Changing a nanobody one residue at a time against a DUF3006 protein

The target was a DUF3006 family protein from Natronomonas.

Target sequence: MTLLSGSAVAADAGDTAVVDQVGEEYALIFVEEGGQQEGRLVETTELPEEGRHANAVLREVDGEWTYDEAETERRYEAAQSRFDELSEDL

Starting nanobody, numbered sequentially along the chain: QVQLVESGGGLVQAGDSLRLSCAASGRSMSRYIMGWFRQAPGKERERVASISFTGDKTDYADSVKGRFTISRDNAKRTLYLQMNTLKPEDTAVYYCAAADIFLNPYWGQGTQVTVSS

Predicted structure:
Amino acid sequence: MTLLSGSAVAADAGDTAVVDQVGEEYALIFVEEGGQQEGRLVETTELPEEGRHANAVLREVDGEWTYDEAETERRYEAAQSRFDELSEDL
Amino acid sequence: QVQLVESGGGLVQAGDSLRLSCAASGRSMSRYIMGWFRQAPGKERERVASISFTGDKTDYADSVKGRFTISRDNAKRTLYLQMNTLKPEDTAVYYCAAADIFLNPYWGQGTQVTVSS
């Protein structure tokens, strides 16, 4: 018996999300699925406390979002470096 | 995709103040490192100031440090540059700019600031 990807199991395991906005009750996150990003509104308390800020990178582990501090920092540094070099594009 | 539109430029006297605004639309501004660049005639464009996603980190070019202040209001989707004690050498087109964590750049169209002696 073969389970198809795209089932709830496939969508739950190994997903990465990036936090967009954090409100008092709800947060908007963008879940990366198959090279696409899909916005999802979740309760703020479903996010790990360390990841309750914009651009926090979250990993789904066993049905729960966990904060990926190393990847969050790496992406910030890359964005800062890109920003510093924008004048060179023109 | 974020779209950026600057406003607030104009002609002022040395010593005056101006505040530039950059309106962001399309996507949440909180996802971007943002800042200001400027380009004077005949010169290369230079970074003036940058501000982190949440506003907790800022950086300034030495030539404007102490006189210019960058700030952002993510809820109002607006980036600001408060320019005090303006000098003729601050004359330039000022550009709002942004970069996301996917390394995409975004630029505004620019607003002219002219500071006369």

All structures and shifts in binding described here were computed, not measured.

1. The first mutant carried Y32N in the binder's CDR1, where Y32 had no steady contact with the target. As a result of the change, predicted affinity fell sharply, and the starting design remained the parent. The mutant could not be placed reliably on the target. The tyrosine may have supported the shape of its own loop, though no contact showed this.

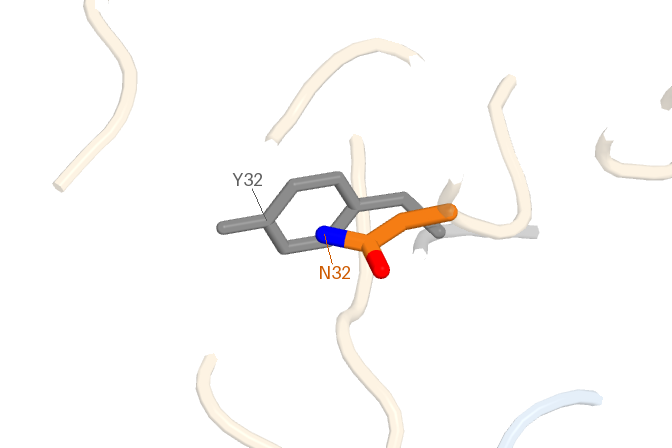
Y32N, with the old side chain gray and the new one orange; target residues, blue in close-ups, lay too far away to be drawn. These views use one predicted model apiece and draw its polar contacts as dashes; the description keeps to bonds found in a majority of the models.

2. D100Y replaced a CDR3 aspartate that only grazed target A79. The direction of predicted binding was steeply downward, and the change was dropped. No dependable model of the complex emerged. Perhaps the large ring did not fit, or the loop needed the aspartate to keep its shape.

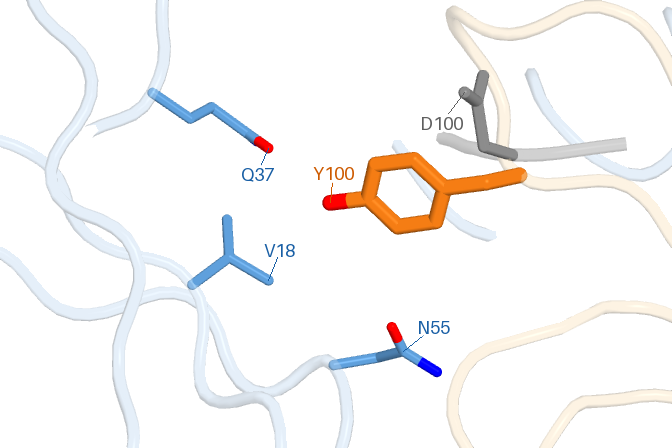
D100Y, shown with target V18, Q37 and N55.

3. P105F altered a CDR3 proline that rested against target R82 and L86. It left the modelled hold looser than the parent's, so proline stayed. The phenylalanine kept both contacts and added target F83, but binder L103 lost its backbone hydrogen bond to R82, and binder D59 came near the like charge of target D84. Removing the rigid proline probably disturbed the fit more than the ring could repay.

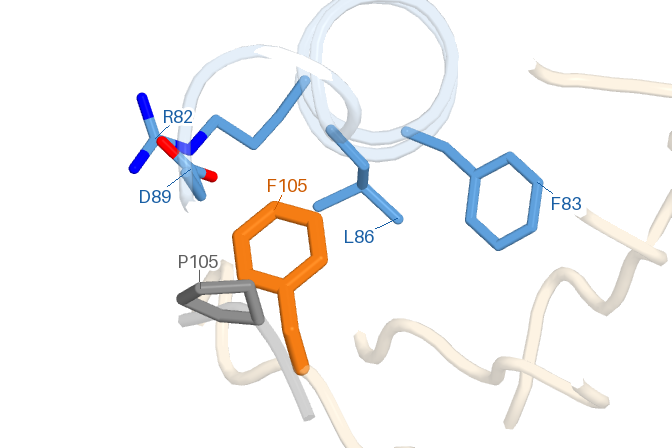
P105F, shown with target R82, F83, L86 and D89.

4. G35V added a branched side chain at the end of CDR1, where glycine lay just within reach of target F83. Predicted affinity dropped greatly as a result, and glycine was retained. The mutant's binding position was uncertain, but valine plausibly crowded the space around the F83 ring.

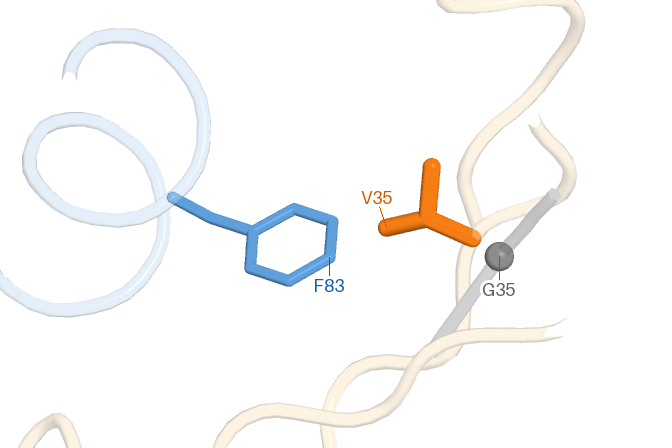
G35V, shown with target F83.

5. S30E changed a CDR1 serine that lightly brushed target A54 and N55. Predicted binding moved upward, and this mutant became the parent. The glutamate packed against A54. Binder F53 gained target A79, while target Y76 traded contacts with binder I33 and S52 for one with I101. The benefit may have come from this resettling of the loops, since the new charge formed no salt bridge.

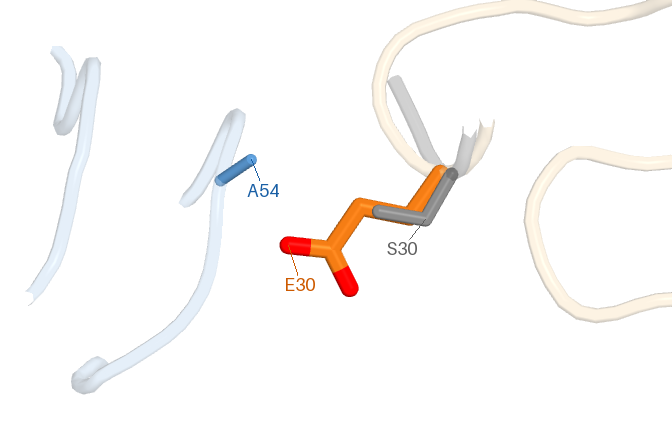
S30E beside target A54, with the old binder laid onto the new pose.

6. F53Y added a hydroxyl to a CDR2 ring that lay against target Y76 and A79. The computed hold was far looser than the parent's, and the change was discarded. The tyrosine touched target N55 and Y76 but not A79, and binder I101 lost both N55 and Y76. In this parent, the hydroxyl may have been accommodated at the expense of CDR3 packing.

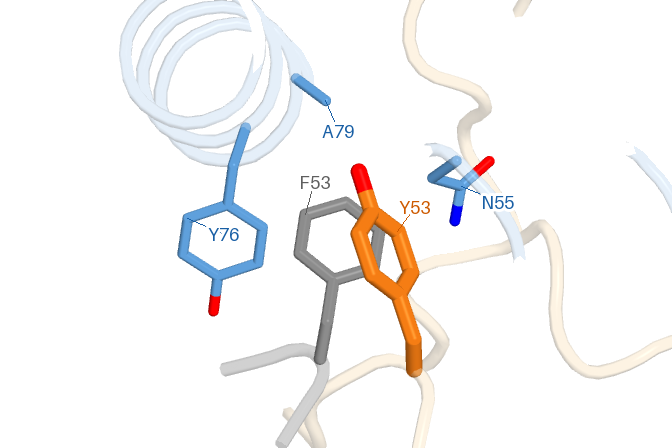
F53Y, shown with target N55, Y76 and A79.

7. F53N put a small polar amide in place of the same ring, the partner of target Y76 and A79. In consequence, predicted affinity decreased steeply, and F53 was kept. The complex could not be modelled with confidence. Asparagine probably offered too little nonpolar surface to cover this part of the target helix.

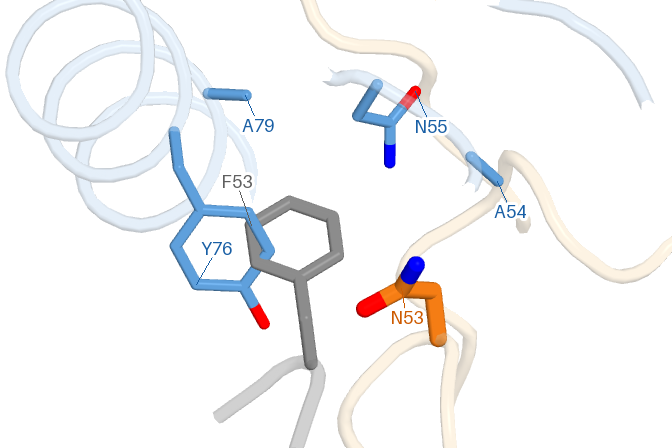
F53N, shown with target A54, N55, Y76 and A79.

8. S50Y enlarged a CDR2 serine that hydrogen-bonded to target Q80 and touched F83. Expected binding went strongly downward, so the parent stood. The tyrosine contacted both residues but lacked the hydrogen bond, and binder I33 lost target A79. A bulky ring here likely wedged the surfaces apart while giving up a useful polar bond.

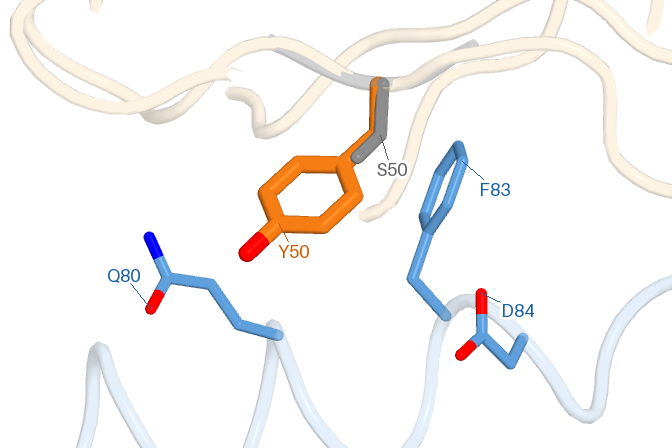
S50Y, shown with target Q80, F83 and D84.

9. A99M lengthened a CDR3 alanine whose only target contact was F83. It left the modelled hold tighter and joined S30E in the parent. The methionine reached target A79, R82, F83 and L86, along successive turns of the helix. Its flexible, nonpolar chain apparently filled spare room well enough to outweigh the loss of binder L103's backbone hydrogen bond to R82.

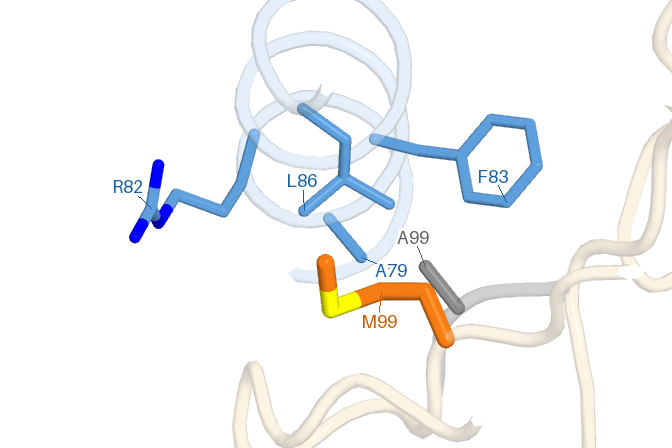
A99M, shown with target A79, R82, F83 and L86.

10. L103F exchanged a CDR3 leucine that, in this parent, packed against target A79. Predicted affinity decreased with the change, and leucine stayed. The phenylalanine spread over target A78, A79 and R82, but binder M99 lost its contact with A79. The two binder side chains may have competed for the same patch, so wider coverage brought no benefit.

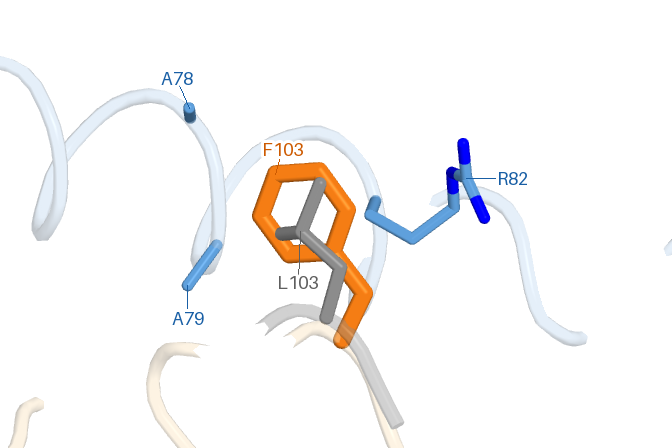
L103F, shown with target A78, A79 and R82.

11. F102N removed a CDR3 ring that leaned on V18 and Q37 in the target's strands. The computed trend in binding was downward, and the mutant was set aside. The asparagine made only faint contact with Q37 and none with V18. It was probably too short to span the gap that the ring had filled.

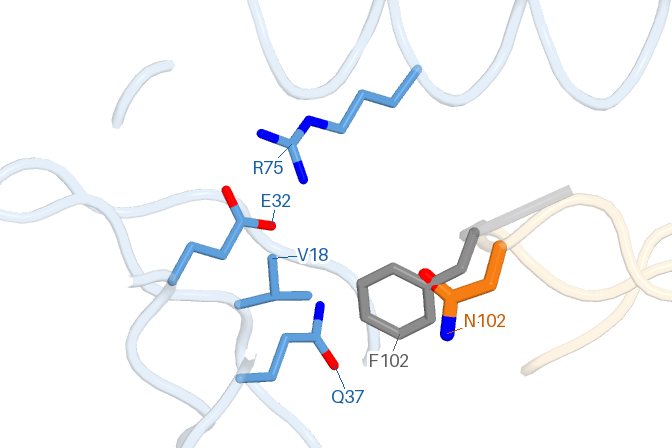
F102N, shown with target V18, E32, Q37 and R75.

12. F102Y added a hydroxyl to that same ring beside target V18 and Q37. The predicted hold was tighter than the parent's, and the change was carried forward. The tyrosine gave up V18, lay against target E32 and Q37, and hydrogen-bonded to E32. In CDR1, binder R27 regained target F30, while binder E30 and R31 gained hydrogen bonds to target N55. Tyrosine likely suited this polar patch because it kept the ring's reach and offered a donor to the carboxylate.

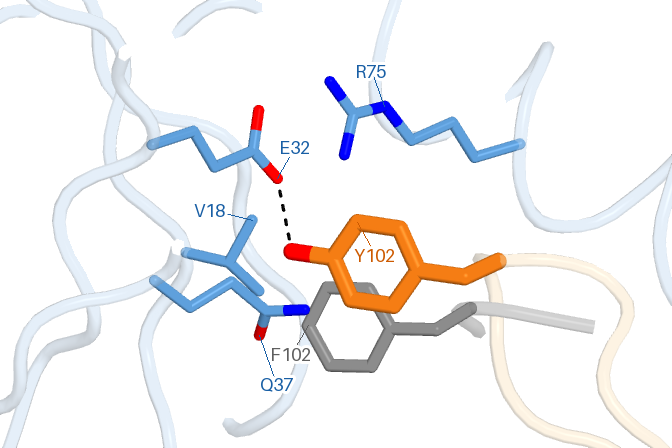
F102Y, shown with target V18, E32, Q37 and R75.

13. I101D placed a charge in CDR3 where isoleucine nestled among target V18, N55, R75 and Y76. As a result, modelled affinity fell a long way, and isoleucine was retained. The aspartate only skimmed V18 and N55, while binder R27 lost target F30 and binder F53 lost target A79. Nearby R75 provided no salt bridge, so the change probably sacrificed nonpolar packing for a charge with no partner.

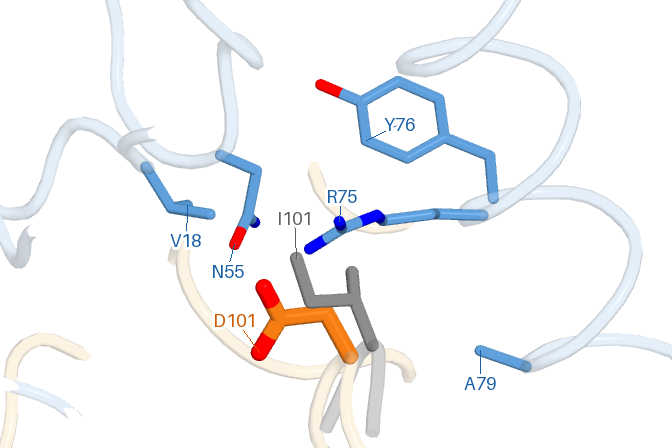
I101D, shown with target V18, N55, R75, Y76 and A79.

14. G35V was tried again, now in the parent carrying S30E, A99M and F102Y, where glycine still only grazed target F83. Predicted binding headed sharply downward, and the parent was unchanged. This time valine could be seen pressing on F83, while binder F37, S50 and F53 lost target L86, F83 and A79, respectively. These losses suggested that the added bulk propped the helix away from the binder.

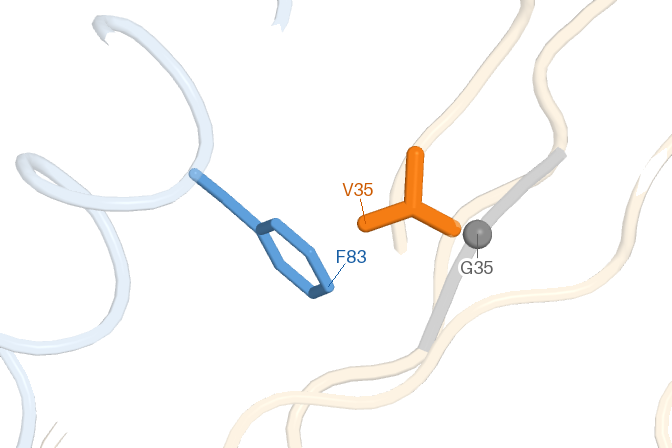
G35V in this parent, shown with target F83.

15. F53Y also returned, with the phenylalanine now touching target N55, Y76 and A79. It left the computed hold about as it was and was not adopted. The tyrosine again missed A79, and binder I101 again lost Y76, but this time I101 kept N55. That difference may explain the milder result, and it suggested that the cost of a change can depend on the parent.

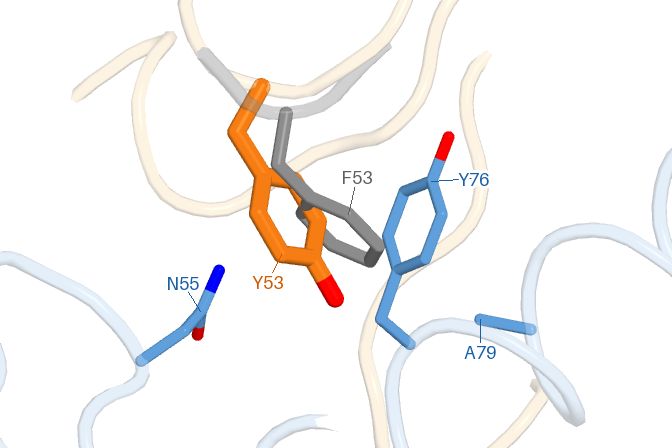
F53Y in this parent, shown with target N55, Y76 and A79.

16. I33Y introduced a ring in CDR1 where isoleucine met target A79, Q80 and F83. Predicted affinity held roughly steady, and the parent kept I33. The tyrosine preserved Q80 and F83 but not A79, and binder R31 lost a hydrogen bond to target N55. The larger ring may have offset these losses, though the contacts did not settle this.

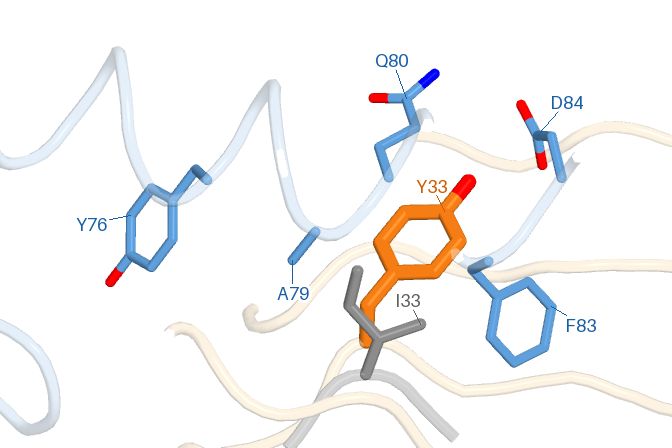
I33Y, shown with target Y76, A79, Q80, F83 and D84.

17. E30T replaced the CDR1 glutamate, which made a backbone hydrogen bond with target N55. Expected binding moved in neither direction to any clear extent, so E30 stayed. Threonine made the same bond, which suggested that neither the charge nor the length of glutamate was essential in this parent.

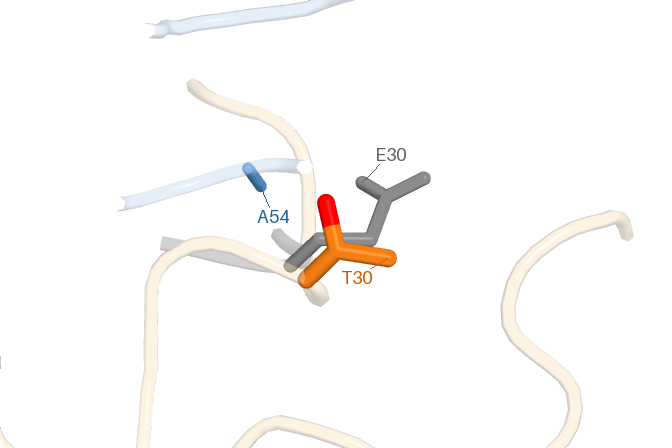
E30T, shown with target A54.

The best design combined S30E, A99M and F102Y. It was predicted to bind far better than the starting nanobody, and its interface was modelled with confidence.

Final sequence: QVQLVESGGGLVQAGDSLRLSCAASGRSMERYIMGWFRQAPGKERERVASISFTGDKTDYADSVKGRFTISRDNAKRTLYLQMNTLKPEDTAVYYCAAMDIYLNPYWGQGTQVTVSS

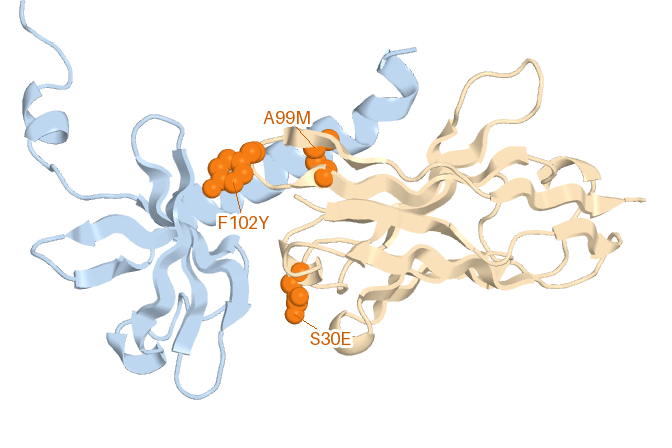
The whole final complex, with the target pale blue, the binder pale orange and the side chains changed by S30E, A99M and F102Y as orange spheres.

The predictions favored a largely nonpolar binder surface along the target's helical face from R75 to S87, centred on F83. Binder I33, F37, S50, A97 and M99 surrounded that ring, with F53, L103, P105 and W107 covering the helix on either side. Position 99 did better with long, flexible methionine than with alanine, position 53 preferred an aromatic ring, most consistently phenylalanine, and position 101 preferred nonpolar isoleucine where helix and strands met.

On the target's strands, the predictions favored matched polar groups: binder Y102 bonding to target E32, and binder R31 pairing with target D20 and bonding to N55. Binder position 30 accepted glutamate or threonine, and 33 accepted isoleucine or tyrosine. The binder changes to avoid, by these predictions, were added bulk at G35 and S50, aromatic rings in place of D100, L103 or P105, and small polar or charged replacements for Y32, F53, I101 or the ring at 102.